Mutations in a nanobody designed against a DUF4440 protein

The target is a DUF4440 domain-containing protein from leotiomyceta: MTSIIQNSSPVDVVKAFIACVRTKDVEHMRKMMHPKATACLIRENEPHFKPLAEAIDPLAKAEQELVEVSWDEVEHIDGEYATVWATWSMHWDGELHQLGSSSYSCWKSPLSGWIILTMSDVARPPNDTVRV

Our starting nanobody, numbered sequentially along its chain, is: EVQLVESGGGVVQPGGSLRLSCAASGSIFNARELAWYRQAPGKQRELVALIISGEAPDSADSVKGRFTISRVNAKDTVYLQMNSLRPEDTALYYCYMFEVKGRRVSTYWGQGTLVTVSS

Predicted starting complex, target first:
């Protein structure tokens, strides 16, 4: 990780990771995560586990204009470990496609600064309200 | 409910400038995303520029350096400054807003304003 500003805090790393969804820059996203990073995606009330790389690799081939927006971020730090919670929305071609919440765990690598270790989220079809 | 009304479109020569306005019937203070999209005849709608709350404004690669999105909360208005216009910028331009207010989310689209760039 070479960006001084973008890697100064765990929440900054997560927001930079999310911003790459729009640019479909999967190569840059991989630099912000551990090679063994894992994802747990809750869809239709079932958890699905996979490498985080497998969750993001399809972005490079997506035909839609993708925009992910996040808000209400909460960051907790204990030394070289951190978590980041966020509420988010995913928009395809300008239409709201999904709503959800995410939890990221991060590790402060001696060489790289903060990088993502795990991501879990829940996603659901759009409606008029966020839960909780 | 918020309504978005675009204006400022028209016919302009290549190299010219236009400023589009998107007037909201309600507050844009709680917008988490404000964007301009465009759609040329026979093509898919495409993102032109956006503001995501907490991030710097950004423009699509095809218009970067030429188009700038801005917002003026006091006027509940979003703008698109378009410079160095080209014939390929000809399209119907739409304003988009994603709002989060408490636990409620809402999306809004304008009806569009036509921009024609021709000699």
């Amino acid at each position: 990780m070479t960006s001084i500003i973008q890697n100064s805090s765990p929440v900054d790393v997560v927001k930079a990771f999310i911003a790459c969804v729009r640019t479909k820059d999967v190569e840059h996203m991989r630099k912000m995560m551990h090679p063994k990073a894992t994802a747990c995606l809750i869809r239709e009330n079932e958890p699905h586990f996979k490498p985080l790389a497998e969750a993001i690799d399809p972005l490079a081939k997506a035909e839609q204009e993708l925009v992910e927006v996040s808000w209400d971020e909460v960051e907790h730090i204990d030394g070289e470990y951190a978590t980041v919670w966020a509420t988010w929305s995913m928009h395809w071609d300008g239409e709201l496609h999904q709503l959800g919440s995410s939890s990221y765990s991060c590790w402060k690598s001696p060489l790289s600064g903060w990088i993502i270790l795990t991501m879990s989220d829940v996603a659901r079809p759009p409606n008029d309200t966020v839960r909780v | 409910e918020v309504q978005l009304v675009e204006s400022g479109g028209g016919v302009v020569q290549p190299g010219g400038s236009l400023r589009l306005s998107c007037a909201a019937s309600g507050s844009i203070f709680n917008a988490r995303e404000l964007a301009w999209y465009r759609q040329a005849p026979g093509k898919q709608r495409e993102l032109v520029a956006l503001i995501i709350s907490g991030e710097a404004p950004d423009s699509a690669d095809s218009v970067k350096g030429r188009f700038t999105i801005s917002r003026v909360n006091a006027k509940d208005t979003v703008y698109l400054q378009m410079n160095s216009l080209r014939p390929e910028d000809t399209a119907l331009y739409y304003c988009y807003m994603f709002e989060v207010k408490g636990r409620r989310v809402s999306t809004y689209w304008g009806q569009g304003t036509l921009v024609t760039v021709s000699s």

Plausible as they may seem, all the structures and binding effects here are computed, not measured.

1. We begin with R32P+D58F. The nanobody's R32, in CDR1, rests against target W71, and its D58, in CDR2, forms a salt bridge with target R22. The pair is predicted to be helpful, so this mutant becomes the parent sequence. P32 still meets W71, while F58 lies against target R22 and T23. CDR2 also picks up target K15 and V69, although CDR3 loses backbone hydrogen bonds to target D128 and V130. An aromatic ring along the arginine may be worth more than the salt bridge, but we cannot credit either mutation alone.

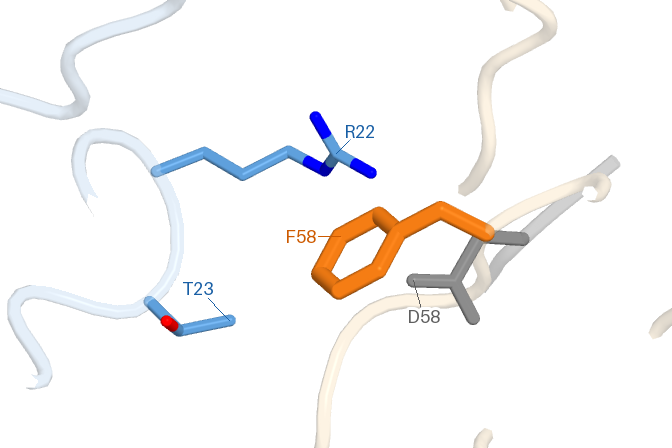
D58F beside target R22 and T23, with the old side chain in gray, the new one in orange and target residues in blue. Throughout, dashed lines are the polar contacts of just the one model drawn; the text goes by what most predictions agree on, which may be fewer bonds.

2. E33L changes a CDR1 glutamate that touches target V69 and hydrogen-bonds to target H91. This mutation is predicted to be helpful, and we carry it forward. Leucine gives up the hydrogen bond but sits against both residues, and the nanobody's Y96 gains contact with target G94. This patch of strand probably prefers a nonpolar partner to a partly buried charge.

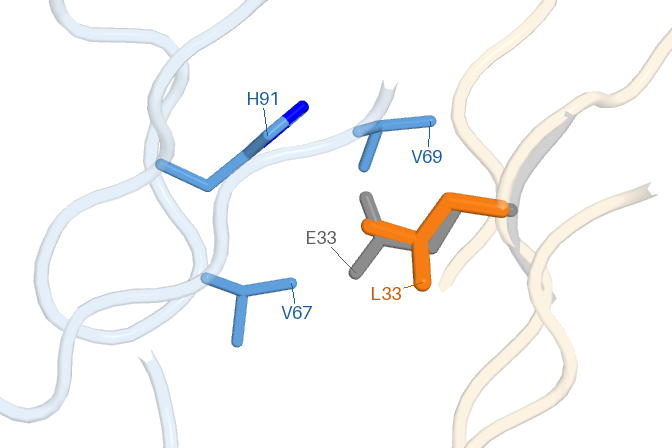
E33L with target V67, V69 and H91.

3. Now consider G54N+F58E+V100Y+G102Q. In the parent sequence, G54 grazes target K15, F58 covers target R22 and T23, and in CDR3, V100 meets target W71 while G102 has no lasting partner. The combination is predicted to be harmful and is dropped. Y100 reaches target T87 as well as W71, but the nanobody shifts, E58 hardly reaches R22, and the nanobody's L50 loses that arginine. Poorer packing around R22 is one plausible cause.

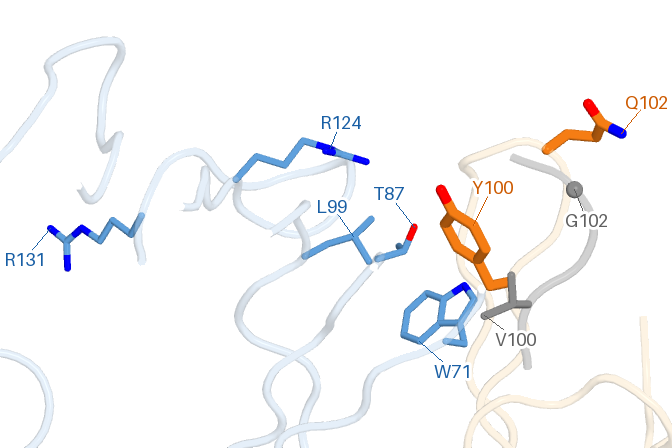
V100Y and G102Q with target W71, T87, L99, R124 and R131.

4. In L33D+F58Y+Y96P+F98L, every site is at the interface. L33 touches target V69 and H91, and F58 touches target R22 and T23. In CDR3, Y96 hydrogen-bonds to target H91 and the G94 backbone, while F98 nestles among target W71, S89, H91 and L96. The predicted effect is very harmful, and the parent sequence stays. The mutant cannot be placed reliably on the target, so we have no new contacts to read. Removing three partners of H91 at once may be too much, and proline could also distort the nanobody's strand.

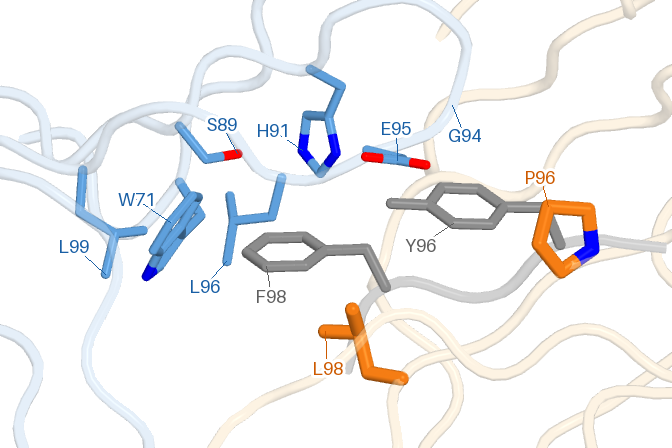
F98L and Y96P overlaid on the parent's pose, near target W71, S89, H91, G94 and L96.

5. Take P32L+F58D+F98L+R103T. P32 leans on target W71, F58 on target R22 and T23, and F98 on the cluster around W71, while R103 in CDR3 shares a backbone hydrogen bond with target R131. This set is predicted to be severely harmful and is not kept. L32 holds W71 and D58 restores the R22 salt bridge, but T103 has no stable contact, and L98 retains only target H91. The nanobody's E55 also loses target K15. Leucine may be too small to span the F98 site, though the other mutations could share the blame.

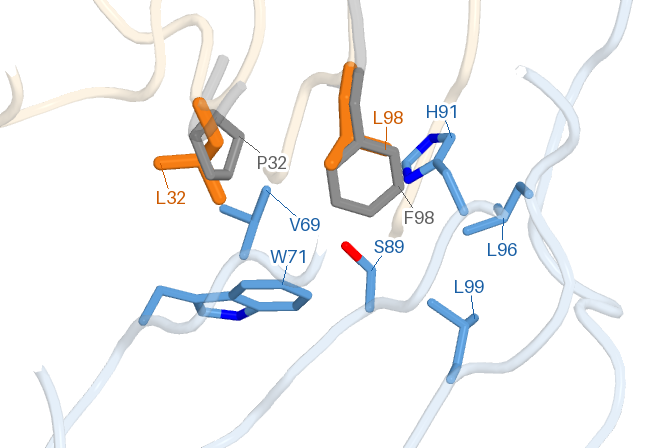
F98L and P32L with target V69, W71, S89, H91 and L96.

6. What about P32A+R103Y, which replaces the proline on target W71 and the arginine whose backbone bonds to target R131? It is predicted to be harmless but brings no gain, so we keep the parent sequence. A32 only brushes target V69, and Y103 makes a backbone hydrogen bond with target V130. Such bonds need no particular side chain, which may explain the tolerance at 103.

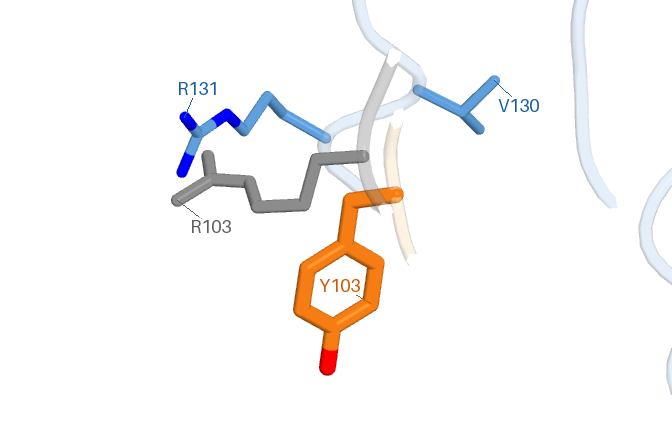
R103Y beside target V130 and R131.

7. In F29S+I52V+S53K+R104K, I52 of CDR2 lies against target V69. S53 and R104 merely skim target K15 and D128, respectively, and F29 in CDR1 has no regular contact. Together the mutations are predicted to be helpful, and all four enter the parent sequence. V52 keeps V69, S29 stays free, and K53 and K104 only graze target K15 and R131. In the nanobody framework, L47 now meets target E65, and E46 no longer sits close to that like charge, although a few contacts near target G94 go. Relief of repulsion could contribute, but the mutated residues' own contacts do not explain the gain.

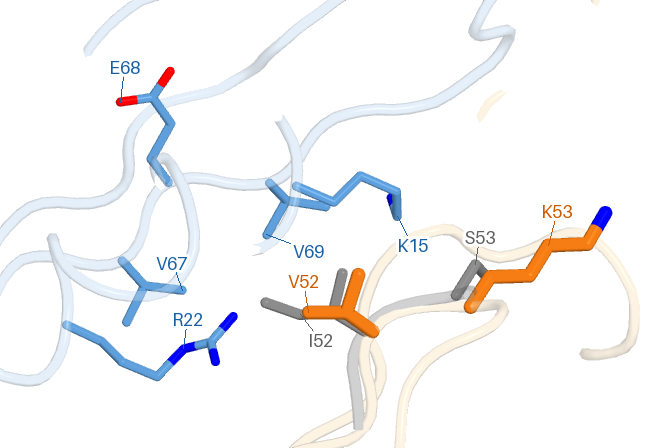
I52V and S53K with target K15, R22, V67, E68 and V69.

8. We turn to P32T+E55L+F98I+K104D. P32 and F98 share target W71, with F98 also touching target S89, H91 and L96. E55 in CDR2 forms salt bridges with target K15 and R22, and K104 lightly touches target R131. Predicted to be strongly harmful, the mutant is set aside. No dependable bound arrangement emerges. Losing the aromatic ring, the salt bridges or both are reasonable explanations.

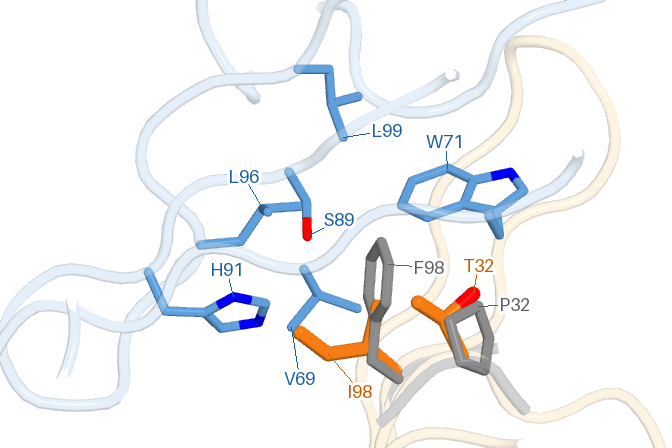
F98I and P32T overlaid on the parent's pose, near target V69, W71, S89, H91 and L96.

9. V105N alters a CDR3 valine that rests on target L99. The mutation is predicted to be harmful, so valine stays. Asparagine still touches L99, but the salt bridge between the nanobody's R45 and target E95 disappears. A polar amide is probably a poorer match for the leucine's hydrocarbon surface.

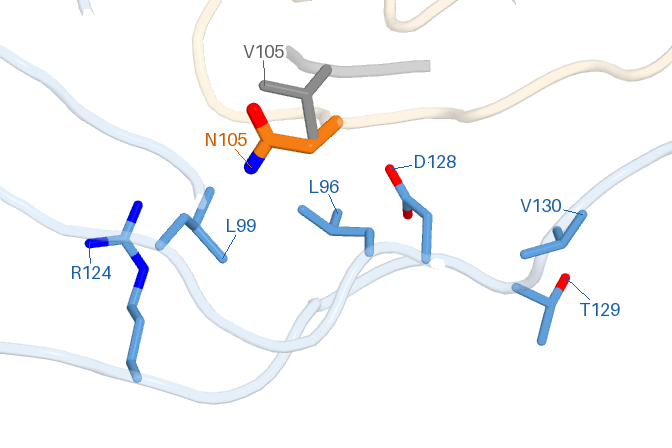
V105N with target L96, L99, R124, D128, T129 and V130.

10. L34M concerns a CDR1 residue with no consistent target contact. The prediction is a harmless, essentially neutral change, and we retain leucine. Methionine does not engage the target either. The nanobody's R45 and L47 lose target E95 and E65, respectively, which suggests that these framework contacts matter little by themselves.

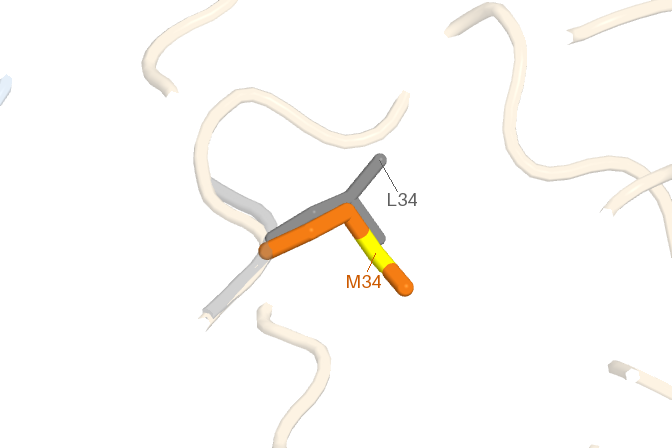
L34M, with no target residue near enough to be drawn.

11. With E99Q, we remove a charge from a CDR3 residue that has no lasting partner on the target. This is predicted to be harmless, without benefit, and the parent sequence is unchanged. Q99 also finds no partner, so the charge here seems to matter little.

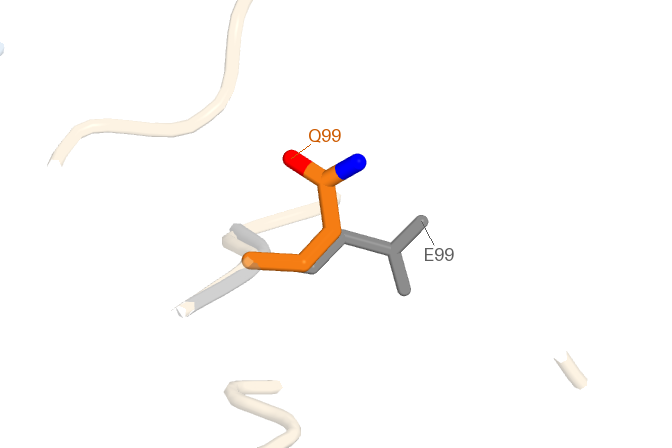
E99Q, with no target residue within drawing range.

12. P32A+K53S+F98I+V100I changes three residues that touch target W71, along with K53, which skims target K15. The outcome is predicted to be very harmful, and none of the mutations is kept. The mutant has no trustworthy position on the target. P32A was tolerated in mutant 6, whereas every mutant lacking F98 has fared very poorly. That points toward the phenylalanine, although it is never changed alone.

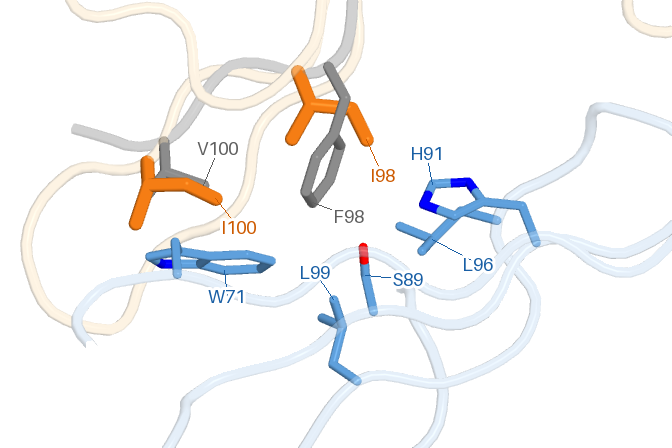
F98I and V100I with target W71, S89, H91, L96 and L99.

13. In L50W+R103D, the CDR2 leucine lies against target R22 and V67, and R103 now touches target V132. This pair is predicted to be highly harmful and is discarded. W50 reaches the same partners as leucine, but the nanobody shifts, its L47 loses target E65, and D103 makes no stable contact. Tryptophan may be too bulky here, though we cannot separate its effect from the charge reversal.

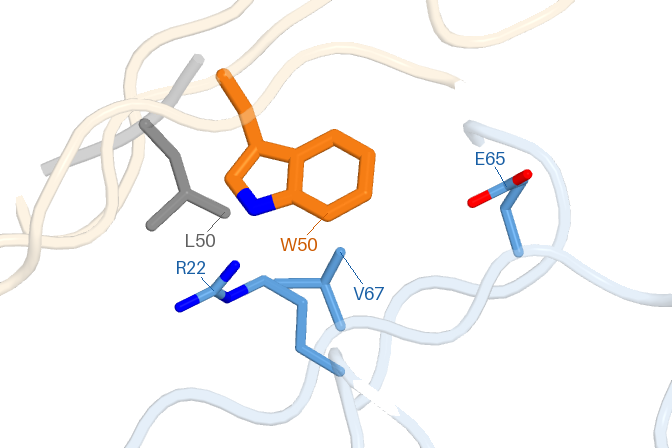
L50W with target R22, E65 and V67.

14. L50Q changes only that leucine, the partner of target R22 and V67. On its own it is predicted to be very harmful, so L50 remains. Glutamine keeps V67 but loses R22, and the nanobody's F58 comes away from target T23. Taken with the tryptophan mutant, this suggests a site suited to a medium-sized nonpolar side chain.

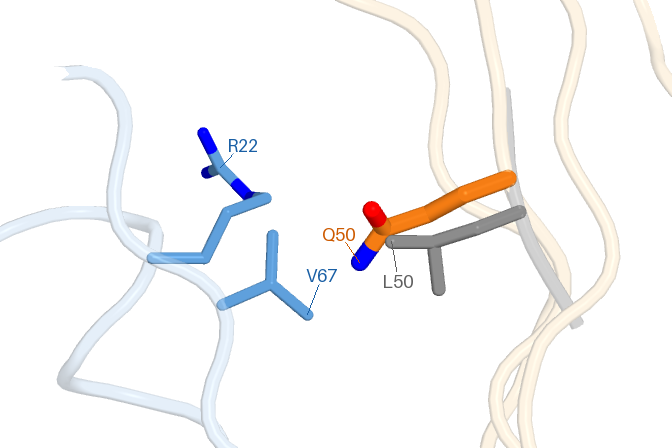
L50Q with target R22 and V67.

15. Consider L33Y+F58D+E99Q+T107V. L33 touches target V69 and H91, F58 covers target R22 and T23, T107 in CDR3 meets target L96, and E99 has no partner. The mutant is predicted to be harmful, and we leave it behind. Y33 adds target V67, D58 forms a salt bridge with R22 but lacks T23, and V107 keeps L96. Since E99Q alone was neutral, the cost probably lies among the other three, perhaps in the lost ring at 58.

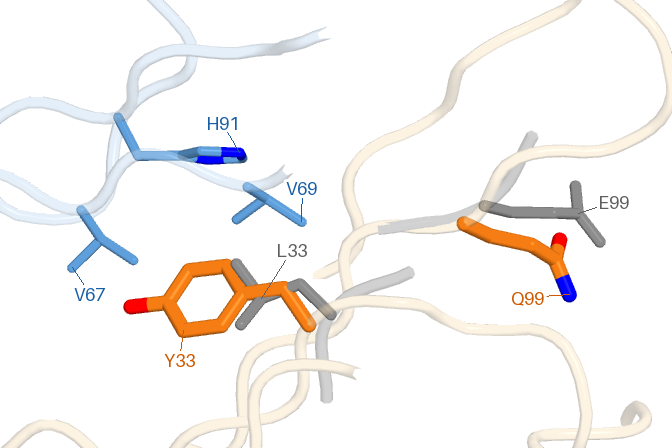
L33Y and E99Q with target V67, V69 and H91.

The best design overall is mutant 7, carrying F29S+R32P+E33L+I52V+S53K+D58F+R104K. It is predicted to be far better than the start, and its interface is modelled with confidence.

Its sequence is: EVQLVESGGGVVQPGGSLRLSCAASGSISNAPLLAWYRQAPGKQRELVALIVKGEAPFSADSVKGRFTISRVNAKDTVYLQMNSLRPEDTALYYCYMFEVKGRKVSTYWGQGTLVTVSS

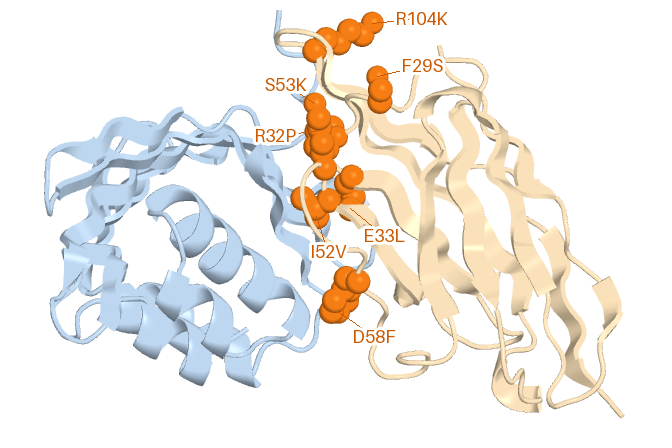
The whole final complex, with the target in pale blue, the nanobody in pale orange and side chains that differ from the start as orange spheres.

So what does this target want? The predictions favor a largely nonpolar surface over its strands. The nanobody's aromatic F98 sits among target W71, S89, H91 and L96, with Y96 hydrogen-bonding to H91. Leucine suits position 33, against target V69 and H91, and position 50, against target R22 and V67, while valine at 105 suits target L99. Those three aliphatic preferences have the cleanest support, because single mutations test them.

Along the target's helix, the predictions favor phenylalanine at 58 over R22 and T23, and perhaps an acidic residue at 55 for K15 and R22, though that evidence comes from combined mutations. They argue against trading the nanobody's F98 for an aliphatic residue, putting a polar or very bulky side chain at 50, making 105 polar, or returning an acid to 33 or 58.